# A minibinder for a Corynebacterium sigma factor

A lone tryptophan marked the binding site on this sigma-70 family RNA polymerase sigma factor from Corynebacterium. Around it lay a largely helical surface of phenylalanines, bordered by acidic and basic side chains. All structures and binding outcomes here were computed, and none was measured.

Target: MTVFSLPGSRKREFSRLFREHYPAVLAYLRRRVPPSHAEELAADVFERAWSGFDSVRGTPLPWLYGIARNVMREFYRTRRETENLDDHELESYAGYDAVDLSLDISEAFLRLPSAEQEILTLHAWEGLDHPEIAEVLGISRTNVRVRLHRARTHLSELTGESDV

Starting binder: MSEAEELLRELQEIVQELIRRVQDDDDDDDDDDDEELLIDLKLLHVLIKRAIREVARGGPFSPSEPRRWLKAARGANPKTVVAKLLRLFLA

The 91-residue binder laid its helix 2 across target Phe14, Phe18 and Trp50, while helices 3 and 4 met the target's N-terminal stretch. Each mutant carried changes to the binder and was compared with the working design, the best up to that point.

## 1. Val46Ile, Leu86Glu

Val46, in helix 2, nestled among target Phe14, Phe18, Ala43, Phe46 and Glu47; Leu86, in helix 4, grazed target Arg19. Predicted affinity decreased. Glu86 formed a salt bridge with Arg19, but Ile46 kept only Phe18 and Glu47, suggesting that its extra carbon fitted poorly.

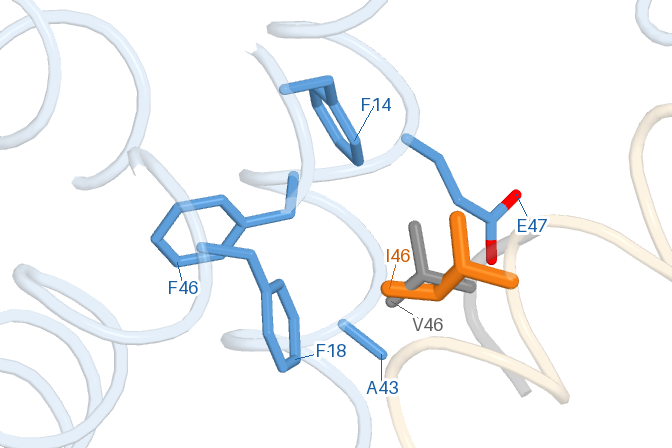
Val46Ile by target Phe14, Phe18 and Phe46, with the old side chain gray, the new one orange and target residues blue. The close-ups each come from a single predicted structure, whose polar contacts are dashed; the text counts only contacts that most of the models share.

## 2. Lys49Arg, Arg57Ala, Glu65Gln

Lys49, in helix 2, touched target Ala43 and paired with Asp44. Arg57 had no lasting target partner, and Glu65, in helix 3, lay against target Phe4.

This mutant was superior by the score and became the working design. Arg49 bridged both target Asp44 and Glu47, although binder Arg50 lost its own bridge to Glu47. Gln65 stayed on Phe4, and Ala57 remained out of contact. The broad guanidinium group, able to span two carboxylates, plausibly helped.

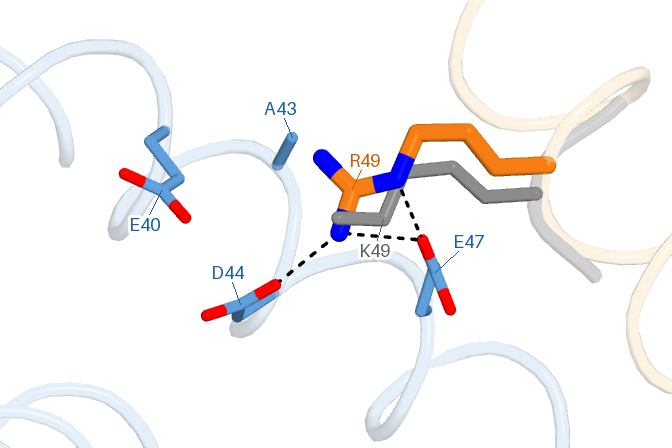
Lys49Arg near target Asp44 and Glu47.

## 3. Lys42His, Trp69Leu

Lys42, in helix 2, rested on target Phe18 and Tyr22, with a hydrogen bond to Tyr22 and a salt bridge to Glu39. Trp69, in helix 3, touched target Phe4.

Predicted affinity increased, and both changes were carried forward. His42 packed against the same three residues without the salt bridge, while Leu69 retained Phe4. A compact ring may suit this aromatic edge, though either change could have supplied the gain.

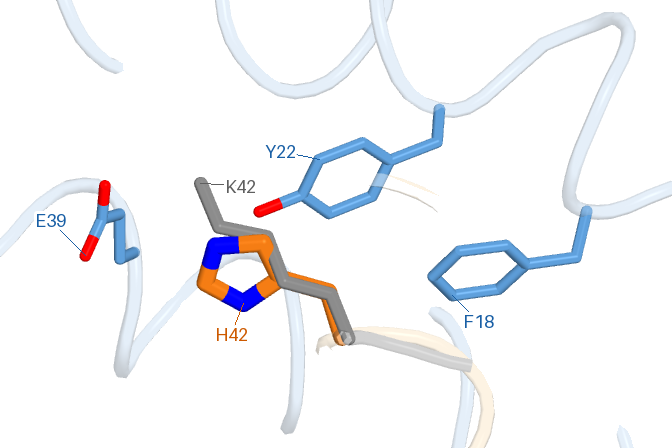
Lys42His beside target Phe18, Tyr22 and Glu39.

## 4. Leu43Trp, Gln65Leu

Leu43 covered target Phe14, Ser15 and Phe18, and Gln65 touched Phe4. The mutant was inferior by the score. Leu65 kept Phe4, and Trp43 added target Trp50 and a hydrogen bond to Ser15. However, binder Val46 and Leu47 both left Phe14, perhaps displaced by the bulky indole.

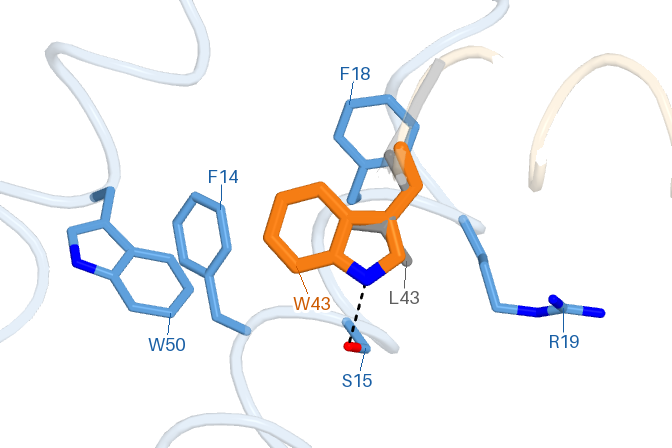
Leu43Trp among target Phe14, Ser15, Phe18 and Trp50.

## 5. Arg50Gln, Leu86Phe

Arg50 lay along target Val3, Glu47 and Trp50, while Leu86 skimmed Arg19. With these replaced, predicted affinity decreased. Gln50 no longer reached Glu47, and Phe86 gained nothing. The binder's C-terminal end also lost contacts with target Lys11 and Ser15, so the cost may have arisen at either site.

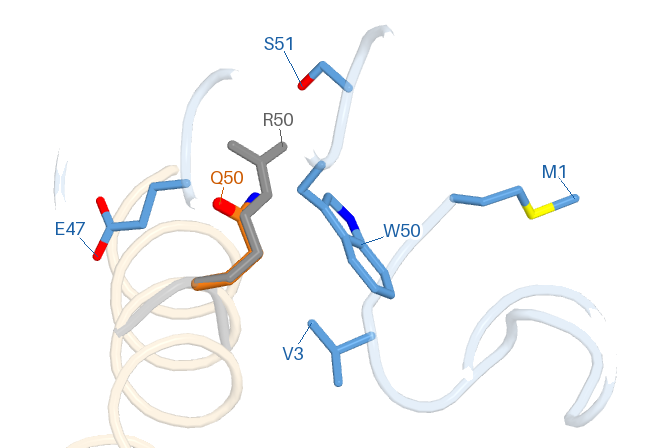
Arg50Gln near target Val3, Glu47 and Trp50.

## 6. Arg49Glu, Glu54Asp, Ala91Arg

Arg49 held target Asp44 and Glu47. Glu54, in helix 2, touched target Thr2 and hydrogen-bonded to the Val3 backbone, and the backbone of terminal Ala91 bonded to target Lys11.

Predicted affinity decreased sharply, and the binder could not be placed reliably. Repulsion between Glu49 and the two target acids was a likely contributor.

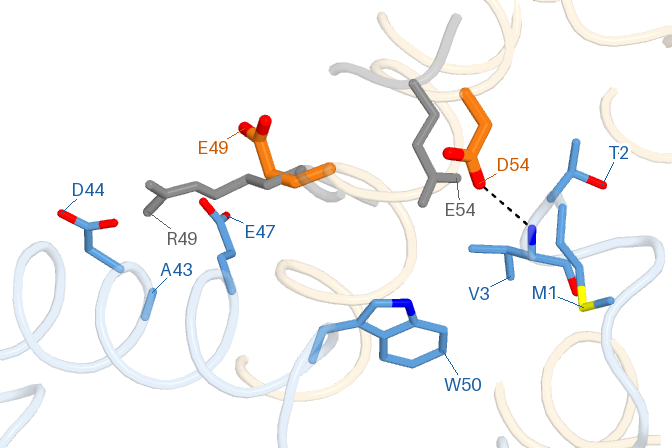
Glu54Asp and Arg49Glu with target Thr2, Val3, Asp44 and Glu47.

## 7. Leu43Val, Val46Trp, Arg50Tyr

Leu43 and Val46 shared target Phe14 and Phe18, and Arg50 lay against target Trp50. By the score, this mutant was far inferior. Val43 retained only Phe18, Trp46 reached Trp50 but lost target Ala43 and Phe46, and Tyr50 touched Trp50 alone. Redistributing so much bulk probably spoiled the fit of helix 2.

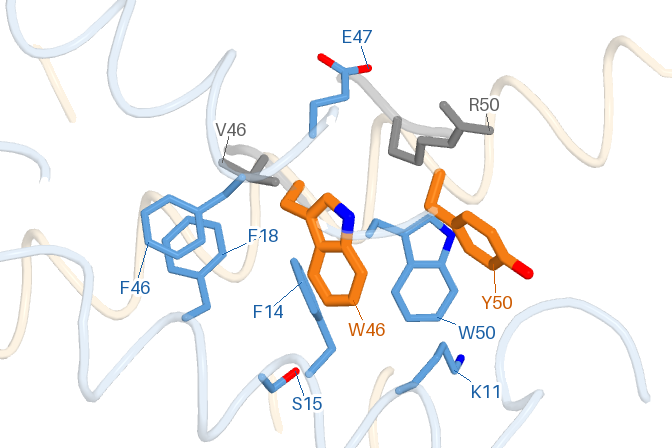
Val46Trp and Arg50Tyr against target Phe14, Phe18 and Trp50.

## 8. Val46Ile, Leu90Met

Val46 sat amid target Phe14, Phe18, Ala43 and Phe46; Leu90, in helix 4, touched target Lys11, Arg12 and Ser15. A large decrease in predicted affinity followed. Ile46 traded Phe46 for Glu47, and Met90 lost Ser15. As in mutant 1, binder Leu47 came off Phe14, again suggesting little spare room at position 46.

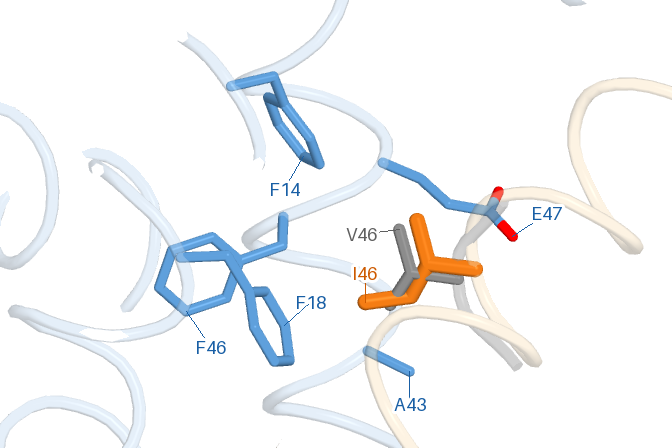
Val46Ile with target Phe14, Phe18, Phe46 and Glu47.

## 9. Ile39Val, Arg49Gln, Pro66Ser

Ile39, in helix 2, leaned on target Phe18 and Arg19, Arg49 paired with the two target acids, and Pro66, in helix 3, touched target Phe4.

The mutant proved much inferior by the score. Val39 added target Tyr22, but Ser66 let go of Phe4, and Gln49 offered a hydrogen bond to Glu47 in place of two salt bridges. Losing that charge probably mattered.

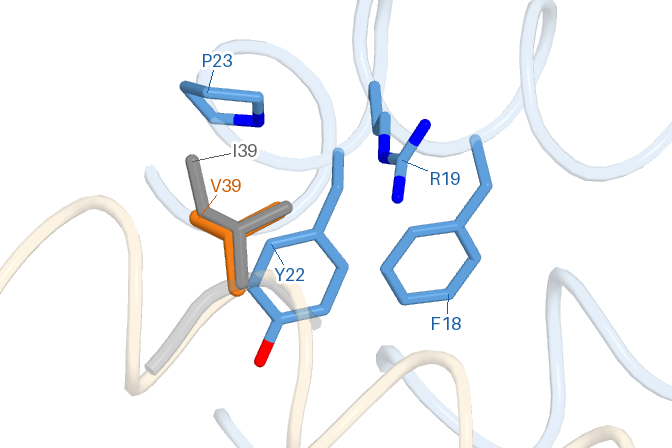
Ile39Val beside target Phe18, Arg19 and Tyr22.

## 10. Leu8Asp, Arg49Glu, Arg53Trp

Leu8, in helix 1, touched target Phe4. Arg49 and Arg53, both in helix 2, bridged target Glu47, with Arg49 also holding Asp44.

Predicted affinity decreased steeply, and no dependable binding geometry emerged. Stripping two positive charges from an acidic patch and putting a carboxylate beside a phenyl ring were both plausible causes.

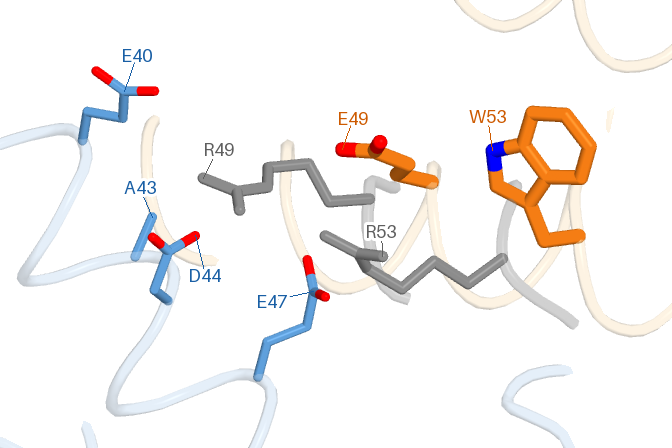
Arg49Glu and Arg53Trp near target Asp44 and Glu47, with the mutant laid onto the earlier design's pose.

## 11. Val46Ile, Leu47Gln, Arg49Lys

Val46 and Leu47 both contacted target Phe14, Leu47 also met Trp50, and Arg49 spanned Asp44 and Glu47. The result was far inferior by the score, with the binder's position uncertain. Lysine preserved the charge, so a polar Gln47 against aromatic rings, together with the larger Ile46, may have been responsible.

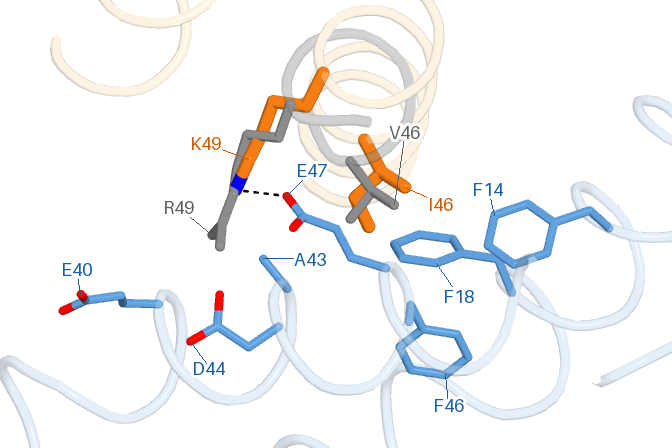
Val46Ile and Arg49Lys with target Phe14, Phe18, Asp44 and Glu47.

## 12. Leu47Met, Arg50Lys, Gln65Glu

Leu47 touched target Phe14 and Trp50, Arg50 touched Val3, Glu47 and Trp50, and Gln65 met Phe4. Predicted affinity was essentially unchanged, and the working design stood. Met47 lost Phe14 and Lys50 lost Glu47, but both stayed on Trp50, while Glu65 kept Phe4. Such conservative changes seemed tolerable together.

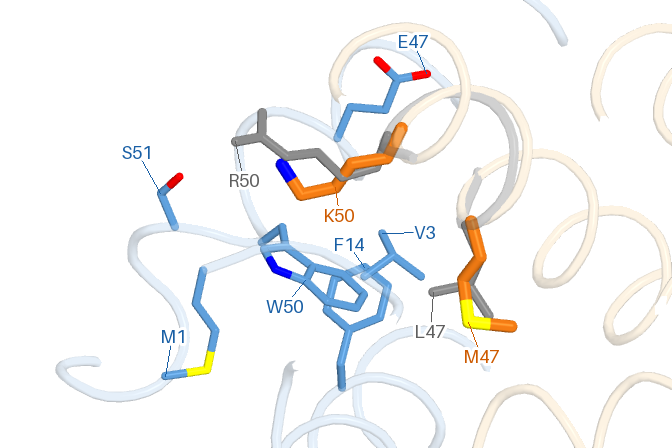
Arg50Lys and Leu47Met around target Val3, Phe14 and Trp50.

## 13. Ile39Val, His42Phe, Arg53Tyr

Ile39 and His42 flanked target Phe18, and Arg53 paired with target Glu47. Here predicted affinity decreased greatly. Val39 and Phe42 kept their predecessors' partners, but Tyr53 found none, and binder Leu47 slipped off target Phe14. The missing salt bridge was one possible cause.

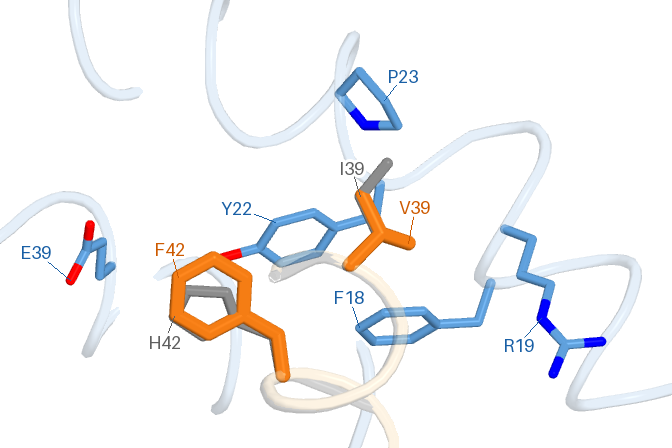
His42Phe and Ile39Val by target Phe18, Arg19, Tyr22 and Glu39.

## 14. Arg50Ile, Phe61Met

Arg50 packed against target Val3, Glu47 and Trp50 without a salt bridge. Phe61, in the loop after helix 2, had no persistent target contact.

Superior by the score, this mutant became the working design. Ile50 lay on Glu47 and Trp50, and Met61 reached target Thr2 and Phe4, although several contacts with Val3 disappeared and binder Leu47 left Trp50. An aliphatic side chain on the indole, the new loop contacts, or both may have helped.

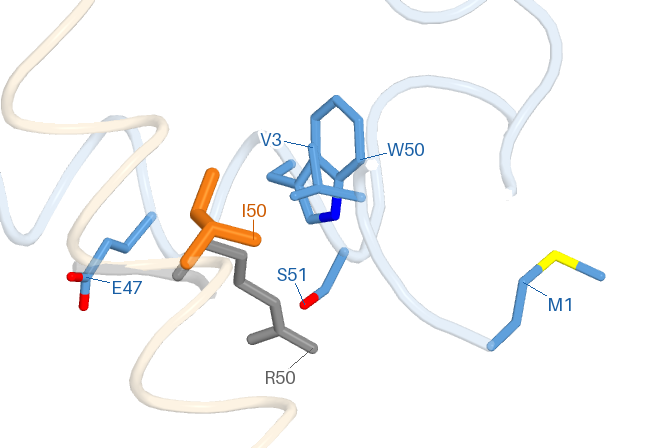
Arg50Ile near target Val3, Glu47 and Trp50.

## 15. Arg49Tyr, Glu54Val, Leu86Glu

Arg49 bridged target Asp44 and Glu47, Glu54 bonded to the target Val3 backbone, and Leu86 brushed Arg19. Predicted affinity decreased by a wide margin. Tyr49 merely touched Glu47, and Val54 only Thr2. Glu86 again paired with Arg19, apparently too little to offset the lost polar anchors.

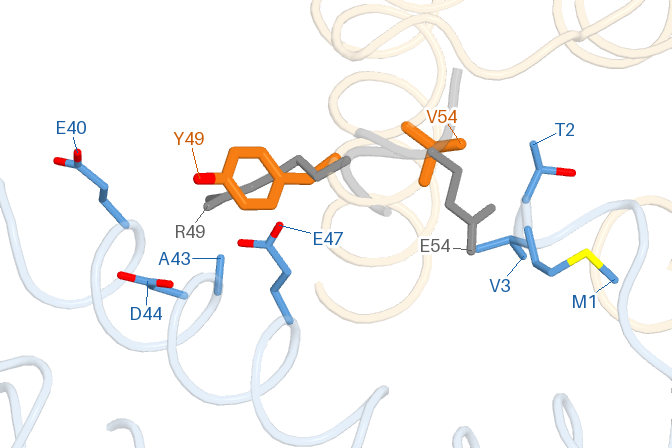
Arg49Tyr and Glu54Val with target Thr2, Val3, Asp44 and Glu47.

## 16. Ile39His, Leu86Tyr, Phe89Asp

Ile39 rested on target Phe18, Arg19 and Pro23, and Leu86 barely reached Arg19. Phe89, in helix 4, touched target Phe4 and bonded through its backbone to Lys11.

The mutant was inferior by the score. Tyr86 hydrogen-bonded to target Lys11 and Ser15, and Asp89 formed a salt bridge with Lys11. But His39 touched only target Tyr22, and binder Val46 left Phe18; uncovering that ring may have outweighed the polar gains.

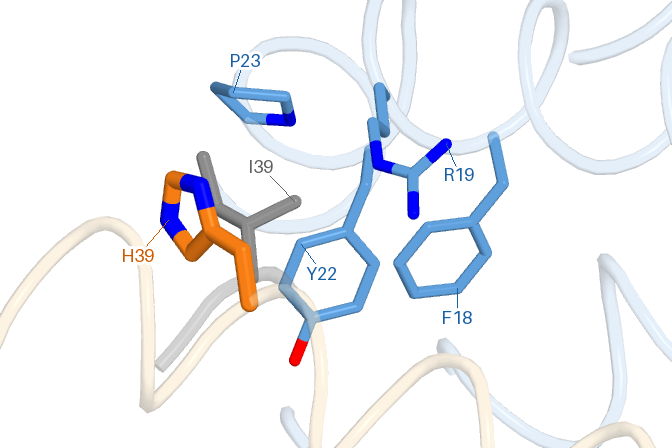
Ile39His beside target Phe18, Arg19, Tyr22 and Pro23.

## The resulting design

Mutant 14 was the best overall, far superior to the start by the score and with a confidently predicted interface. It carried Lys42His, Lys49Arg, Arg50Ile, Arg57Ala, Phe61Met, Glu65Gln and Trp69Leu.

Final binder: MSEAEELLRELQEIVQELIRRVQDDDDDDDDDDDEELLIDLHLLHVLIRIAIREVAAGGPMSPSQPRRLLKAARGANPKTVVAKLLRLFLA

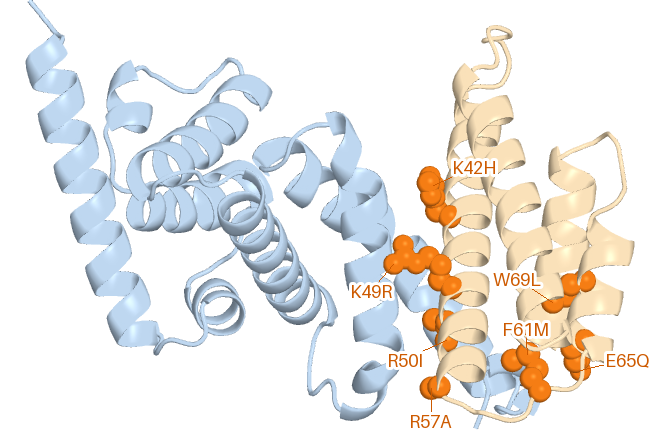
The final complex, with the target pale blue, the binder pale orange and side chains differing from the start as orange spheres.

## What this target wants

No change was tested alone, so these preferences are inferred. The predictions favored modest aliphatic side chains on helix 2: Ile39, Leu43, Val46 and Leu47 over the patch formed by target Phe14 and Phe18, and Ile50 on target Trp50. His42 suited the edge at target Tyr22.

They also favored Arg49 and Arg53 facing target Asp44 and Glu47, and Glu54 bonding to the target Val3 backbone. Binder Leu8, Met61, Pro66, Leu69 and Phe89 gave target Phe4 a nonpolar surround.

The predictions argued against enlarging positions 43 or 46, against polar residues at 39 or 47, and against replacing Arg49, especially with an acid. New polar contacts from helix 4 never compensated for the losses on helix 2 that accompanied them.